Biochemist: The target is holo-[acyl-carrier-protein] synthase: MSEIIGVGAEITECLRVARMIDRYGEQFVDRVFTKEEVRFCRDRKFPSRHFAAHWAAKQAVLRALGLSWGRGINWRDMEIRSNGSGGWTVALRGAVRDHVEQIGATRILVAMAHCRTYATGYATALGARSNDD

The starting antibody Fv, numbered sequentially along each chain, is: VH: EVQLQESGPSLVKPSQTLSLTCSVTGDGAAMIEVSWIRKFPGNKLEYMGYIDVMEDAYYHPSLKSRISITRDTSKNQHYLQLSSVTTEDTATYYCANDFGDYWGEGTLVTVSA VL: DIVLTQSPATLSVTPGDSVSLSCRASQSVGIFLHWYQQKSHESPRLLIKYKNKLESGIPSRFSGSGSGTDFTLSINSVETEDFGMYFCQQVYPIIATFGGGTKLEIK

Co-folded model of the target and the binder:
């Protein structure tokens, strides 16, 4: 049985993210999201809602890892990926990956949702089973 | 690569508000997160706070009642305001990016009558 | 607040000596510890990030090591340009703090 290392949740107003995209365009988008995340979100009917959900999911991942508003964390070092079956995974690199290895997290579960107004993210960081398994 | 530069008064009277500007240029300037740090006489550094990419500000608890960190997104400028200053606020003030690899040159602010 | 205690306060050495500077945190900061150098009349310069990652452009004679509370900056064969102040900084979790600094000076 996997050990829960941490959980995180985030709620974000879609309009806040939409305003950043409207004002800064590619400067904001490229700072926060990977090329694959951008491609996915722009293929959706309401792209700004999906950008907001991805933002919330990244925040939730940081919280699950015990990192609040991780200063010095490259946002693109977390990539939220569709698994093709309606679920989500996160790929990690850089300092976030190093931290994950340090705390012994082996799996991170991700969920997200949105409506017109709000987007949410949820993450659970799981460690390896106890050696007494 | 980004460049940061502090500007503002070099002399402020006690009880007034210290106001500083950090001007940011270069690739990605609009989206950096900026921190404010000061160095006191005696070579002690104090992290004052920062503003994130979504414009939420975070402050050192000892300064929370009198500090404000903001930005003007149209000008790539960040602002520090510190109210009710005393001579103990005399320091060299720096702005720096979120990774800590780019710093302004620093500006000495003296608080005296 | 997470308190960082640096020791020694002053370290006098001759160029060519190898030295170690200590930073102790009042609680674990994991990997989230950085080291800066500051020479007179200059801004701080990032040397080591995340306890042991050498910043680009920093000479390999600098290295970092440590655990979640006890960290060391090592300089192998000090050069004349290395004299100045050294600060550790924790960046975990919300508000960073600095250590009190170690002055590296010529003997």
């Amino acid at each position: 049985m996997s050990e829960i290392i941490g959980v995180g949740a985030e709620i974000t107003e879609c309009l806040r993210v939409a305003r950043m995209i409207d004002r800064y365009g590619e400067q904001f988008v490229d700072r926060v999201f990977t090329k694959e995340e951008v491609r996915f979100c722009r293929d959706r009917k309401f792209p700004s809602r999906h950008f907001a959900a991805h933002w919330a999911a990244k925040q939730a991942v940081l919280r699950a890892l015990g990192l609040s508003w991780g200063r010095g964390i490259n946002w693109r070092d977390m990539e939220i990926r569709s698994n093709g079956s309606g679920g989500w995974t996160v790929a990690l690199r850089g300092a976030v990956r190093d931290h994950v290895e340090q705390i012994g997290a082996t799996r991170i579960l991700v969920a997200m949702a949105h409506c017109r107004t709000y987007a949410t993210g949820y993450a659970t960081a799981l460690g390896a089973r106890s050696n007494d398994d | 690569e980004v460049q940061l530069q502090e500007s503002g008064p070099s002399l402020v009277k006690p009880s007034q508000t210290l106001s500083l500007t950090c001007s940011v240029t270069g690739d990605g300037a609009a989206m950096i997160e900026v921190s404010w740090i000061r160095k006191f006489p005696g070579n002690k550094l104090e992290y004052m706070g920062y503003i994130d990419v979504m414009e939420d500000a975070y402050y050192h608890p000892s300064l929370k009642s009198r500090i404000s960190i903001t930005r003007d997104t149209s000008k790539n400028q960040h602002y520090l305001q510190l109210s009710s200053v005393t001579t103990e606020d005399t320091a060299t003030y720096y702005c720096a990016n979120d990774f800590g690899d780019y710093w302004g040159e620093g500006t000495l602010v003296t608080v005296s009558a | 607040d997470i308190v960082l205690t640096q020791s020694p306060a002053t370290l006098s050495v001759t160029p060519g000596d190898s030295v170690s500077l200590s930073c102790r945190a009042s609680q674990s900061v994991g990997i989230f510890l950085h080291w800066y150098q500051q020479k007179s009349h200059e801004s701080p310069r990032l040397l080591i990030k995340y306890k042991n990652k050498l910043e680009s452009g920093i000479p390999s004679r600098f290295s970092g090591s440590g655990s979640g509370t006890d960290f060391t900056l090592s300089i192998n064969s000090v050069e004349t340009e290395d004299f100045g102040m050294y600060f550790c900084q924790q960046v975990y979790p919300i508000i960073a703090t600095f250590g009190g600094g170690t002055k590296l000076e010529i003997k």

Where does it sit?

Structural biologist: VH meets target helices around Phe28 and Trp55, VL lies against target Leu67 and His99, and both reach the target's Gly66–Asn74 loop. All structures and binding effects here are computed and would need experimental confirmation. Each step starts from the parent sequence, the best so far, and only improvements carry forward.

Biochemist: VH Met31 touches target Tyr24, Gln27, Phe28 and Arg31; VH Phe99 touches target Gly72 and Asn74. Might Met31 to Phe with Phe99 to Gln bind more poorly?

Structural biologist: No; predicted binding is similar. Phe31 adds target Met20, while Gln99 only grazes target Gly72.

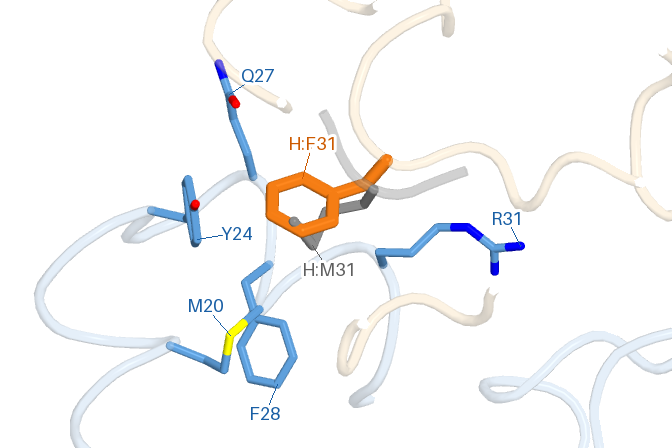
VH Met31 (gray) to Phe (orange), with target Met20, Tyr24, Phe28 and Arg31 (blue). Throughout, dashed lines are the polar contacts of just the one model drawn; the description keeps to bonds found in a majority of the models.

Biochemist: VH Ala30 rests on target Tyr24, and VH Tyr58 hydrogen-bonds to target Trp69. Should I prioritize Ala30 to Ser with Tyr58 to Phe?

Structural biologist: No particular reason; predicted binding hardly changes. Both contacts disappear, perhaps offset by Ser30 hydrogen-bonding to target Gln27.

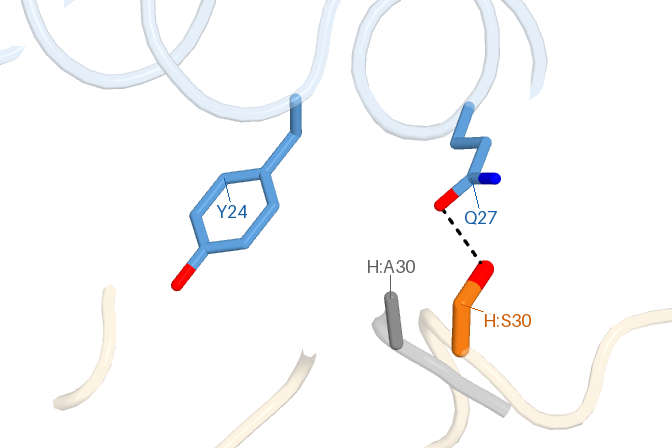
VH Ala30 to Ser, with target Tyr24 and Gln27.

Biochemist: VH Val53 nestles against target Phe28 and Trp55. So if I introduce Val53 to Gly, does binding go down?

Structural biologist: Yes, predicted binding drops sharply. No reliable pose emerges, but glycine probably leaves a hydrophobic gap and loosens the loop.

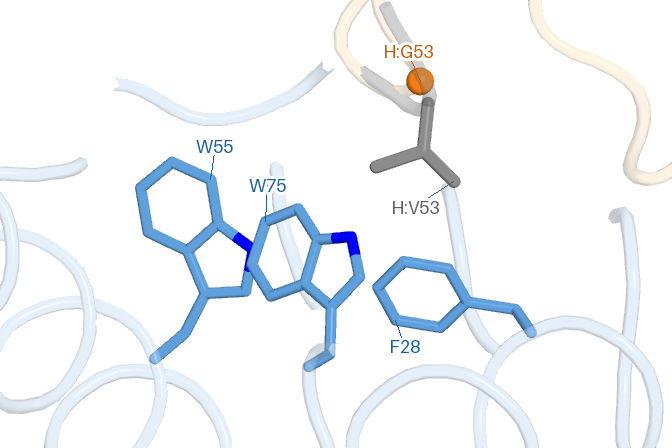
VH Val53 to Gly, with target Phe28, Trp55 and Trp75.

Biochemist: VH Met54 touches target Arg16, Val17, Met20, Phe28 and Trp55; VL Phe32 touches target Leu67 and His99. Would Met54 to Asn with Phe32 to Met keep, gain or lose binding?

Structural biologist: It is expected to lose binding. Asn54 trades that packing for hydrogen bonds to target Glu10 and Gln59, while Met32 keeps both partners. Lost hydrophobic contact is a plausible cause, though neither edit is isolated.

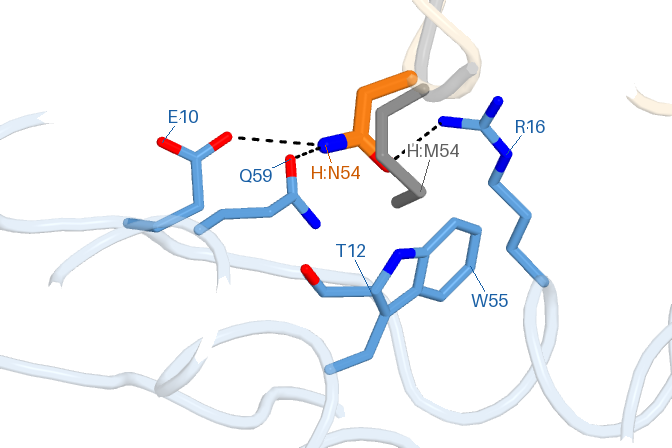
VH Met54 to Asn, old binder overlaid on the new pose, with target Glu10, Arg16, Trp55 and Gln59.

Biochemist: VL Tyr92 leans on target Leu67. Might Tyr92 to Gln bind more poorly?

Structural biologist: No; it is predicted to bind better, and becomes the parent sequence. Gln92 keeps that contact and hydrogen-bonds to the backbone of target Ser68 and Arg71. Its slim, flexible amide probably suits the loop's exposed backbone.

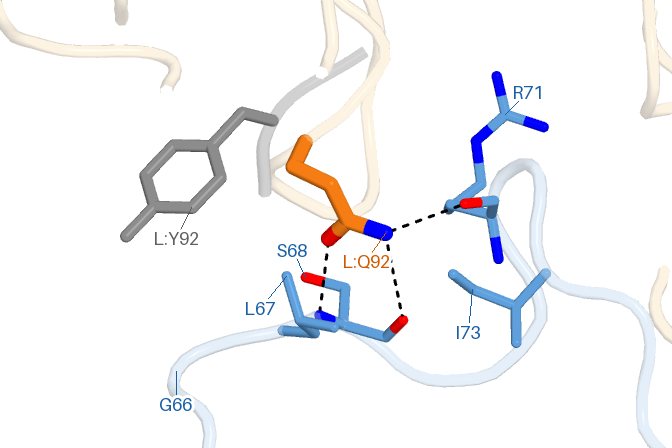
VL Tyr92 to Gln, with target Leu67, Ser68 and Arg71.

Biochemist: VL Gln92 now holds that loop, while VL Lys51 has no stable contact. Should I prioritize Lys51 to Ala with Gln92 to Phe?

Structural biologist: No, deprioritize it; predicted binding falls. Ala51 makes no stable contact either, and Phe92 retains only target Leu67. The missing hydrogen bonds may matter, but this pair alone cannot assign blame.

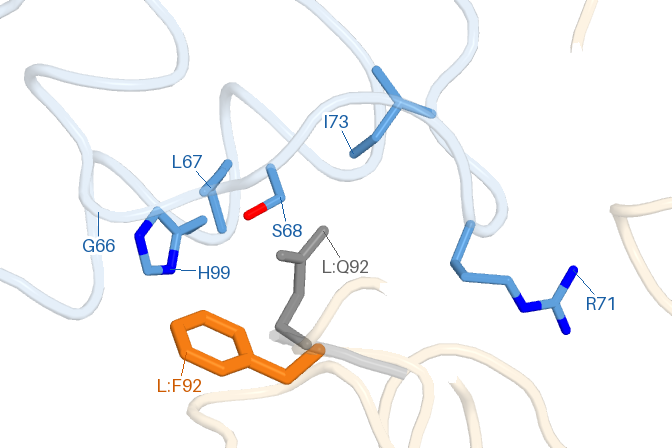
VL Gln92 to Phe, with target Leu67, Ser68, Arg71 and His99.

Biochemist: VL Tyr50 hydrogen-bonds to target Gly72 and touches target Ala95; VL Ile94 contacts target Ser68 and Arg71. With Tyr50 to Asn and Ile94 to Asp, does binding go down?

Structural biologist: No, it holds steady in the predictions. Asn50 only brushes those partners, and Asp94 keeps a backbone hydrogen bond to target Arg71, so neither original side chain seems essential.

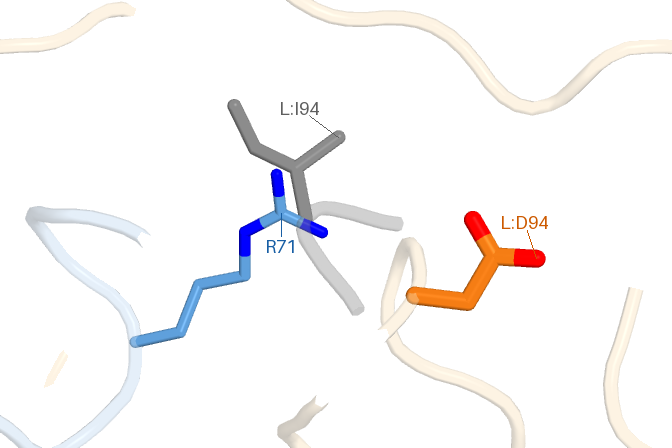
VL Ile94 to Asp, old binder overlaid on the new pose, with target Arg71.

Biochemist: VL Gln92 still engages target Leu67, Ser68 and Arg71. Would Gln92 to Phe alone keep, gain or lose binding?

Structural biologist: A loss is predicted, so this edit is harmful even without the VL Lys51 edit. The ring touches target Leu67 but cannot replace the amide's hydrogen bonds, which likely explains it.

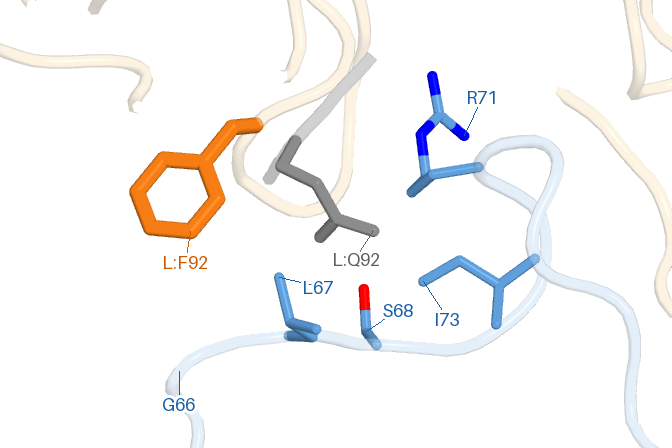
VL Gln92 to Phe, with target Leu67, Ser68 and Arg71.

Biochemist: VH Ile32 has no stable contact. Might Ile32 to Val, with the loop-binding VL Gln92 to Tyr, bind more poorly?

Structural biologist: Yes, poorer binding is expected. Tyr92 touches target Leu67 and His99 and hydrogen-bonds to target Gly66 and Ser68, but loses target Arg71. That fits the earlier preference for glutamine, although Val32, still without a partner, could contribute.

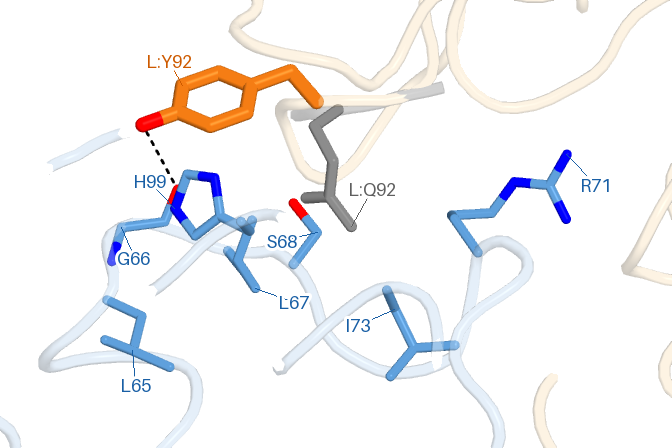
VL Gln92 to Tyr, with target Gly66, Leu67, Ser68, Arg71 and His99.

Biochemist: VH Val53 currently rests on target Phe28. Should I prioritize Val53 to Arg?

Structural biologist: No; computed binding falls. Arg53 lands near target Arg31, probably exchanging nonpolar packing for charge repulsion.

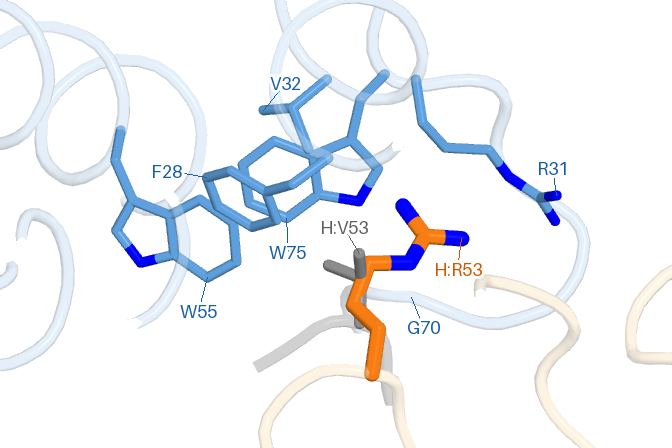
VH Val53 to Arg, with target Phe28, Arg31 and Trp55.

Biochemist: VH Asp98 salt-bridges target Arg71 and hydrogen-bonds to target Gly72; VL Lys53 salt-bridges the target's own Asp98. If I introduce VH Asp98 to Tyr and VL Lys53 to Asn, does binding go down?

Structural biologist: Yes, a drop is predicted. Tyr98 hydrogen-bonds along the target backbone from Gly70 to Ile73, but Asn53 scarcely reaches its partner. Losing both salt bridges may outweigh the gains; either edit could be responsible.

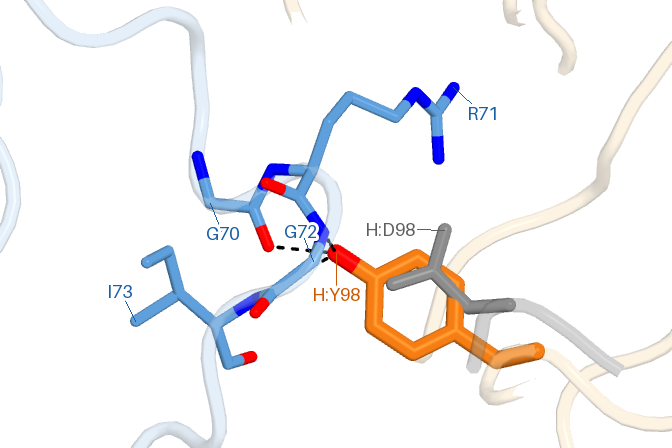
VH Asp98 to Tyr, with target Gly70 through Ile73.

Biochemist: VL Phe32 covers target Leu67, Ile73 and His99; VL Val91 grazes target Arg71. Would Phe32 to Met with Val91 to Met keep, gain or lose binding?

Structural biologist: It is expected to lose binding. Met91 engages target Ser68 and Arg71, but Met32 loses target His99. Both steps containing Met32 fare worse, suggesting the ring fits better, though neither isolates it.

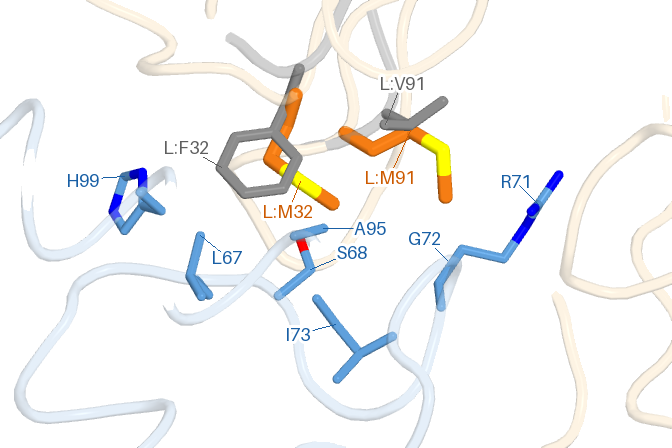
VL Phe32 to Met and Val91 to Met, with target Leu67, Ser68, Arg71, Ile73 and His99.

Biochemist: VH Phe99 lies across target Gly72, Ile73 and Asn74. Might Phe99 to Gln alone bind more poorly?

Structural biologist: No; modelled binding is similar. Gln99 keeps only target Gly72, so the ring's wider contact apparently adds little.

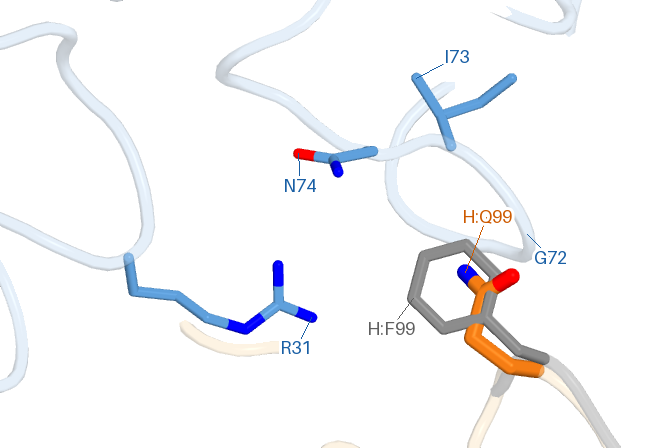
VH Phe99 to Gln, with target Arg31, Gly72, Ile73 and Asn74.

Biochemist: VL Gly30 skims target Gln102, and VL Ile94 contacts target Ser68 and Arg71. Should I prioritize Gly30 to Tyr with Ile94 to Thr?

Structural biologist: Yes; predicted binding rises, and both join the parent sequence. Tyr30 covers target Leu67, His99 and Ile103, while Thr94 has no stable contact. Burying that largely nonpolar patch probably helps, though the two effects are not separated.

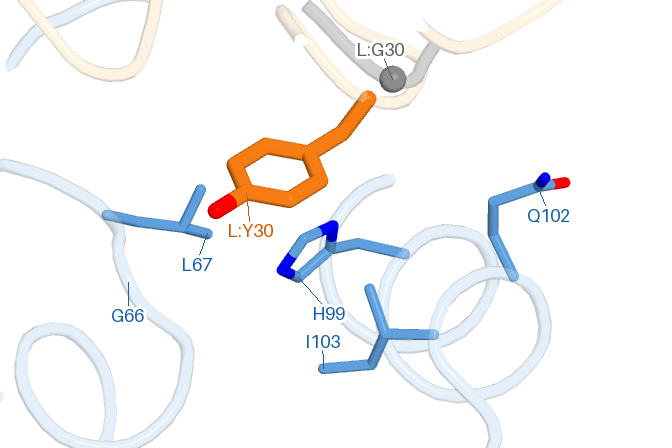
VL Gly30 to Tyr, with target Leu67, His99, Gln102 and Ile103.

Biochemist: Which design is best overall?

Structural biologist: The one carrying VL Gly30 to Tyr, Tyr92 to Gln and Ile94 to Thr: VH: EVQLQESGPSLVKPSQTLSLTCSVTGDGAAMIEVSWIRKFPGNKLEYMGYIDVMEDAYYHPSLKSRISITRDTSKNQHYLQLSSVTTEDTATYYCANDFGDYWGEGTLVTVSA VL: DIVLTQSPATLSVTPGDSVSLSCRASQSVYIFLHWYQQKSHESPRLLIKYKNKLESGIPSRFSGSGSGTDFTLSINSVETEDFGMYFCQQVQPTIATFGGGTKLEIK

Its interface is confidently modelled, and it is predicted to bind far better than the start.

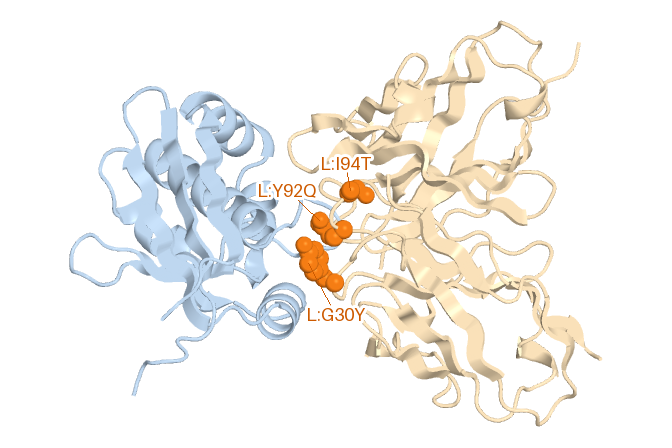
The final complex, target pale blue and binder pale orange, with changed side chains as orange spheres.

Biochemist: So what does this target want?

Structural biologist: The predictions favor two hydrophobic anchors with a polar grip between them. VH Val53 and probably Met54 supply nonpolar side chains for target Phe28 and Trp55. Aromatic VL Tyr30 and Phe32 cover target Leu67 and His99, though their support comes from paired edits. VL Gln92 offers an amide to the target loop's backbone.

VH position 99 and VL positions 50 and 94 appear tolerant. VH Asp98 need not pair with target Arg71, since it switches to target Arg31 in the best design. The predictions argue against glycine or arginine at VH 53, aromatic rings at VL 92, removing the VH Asp98 and VL Lys53 charges together and, less certainly, a short polar residue at VH 54.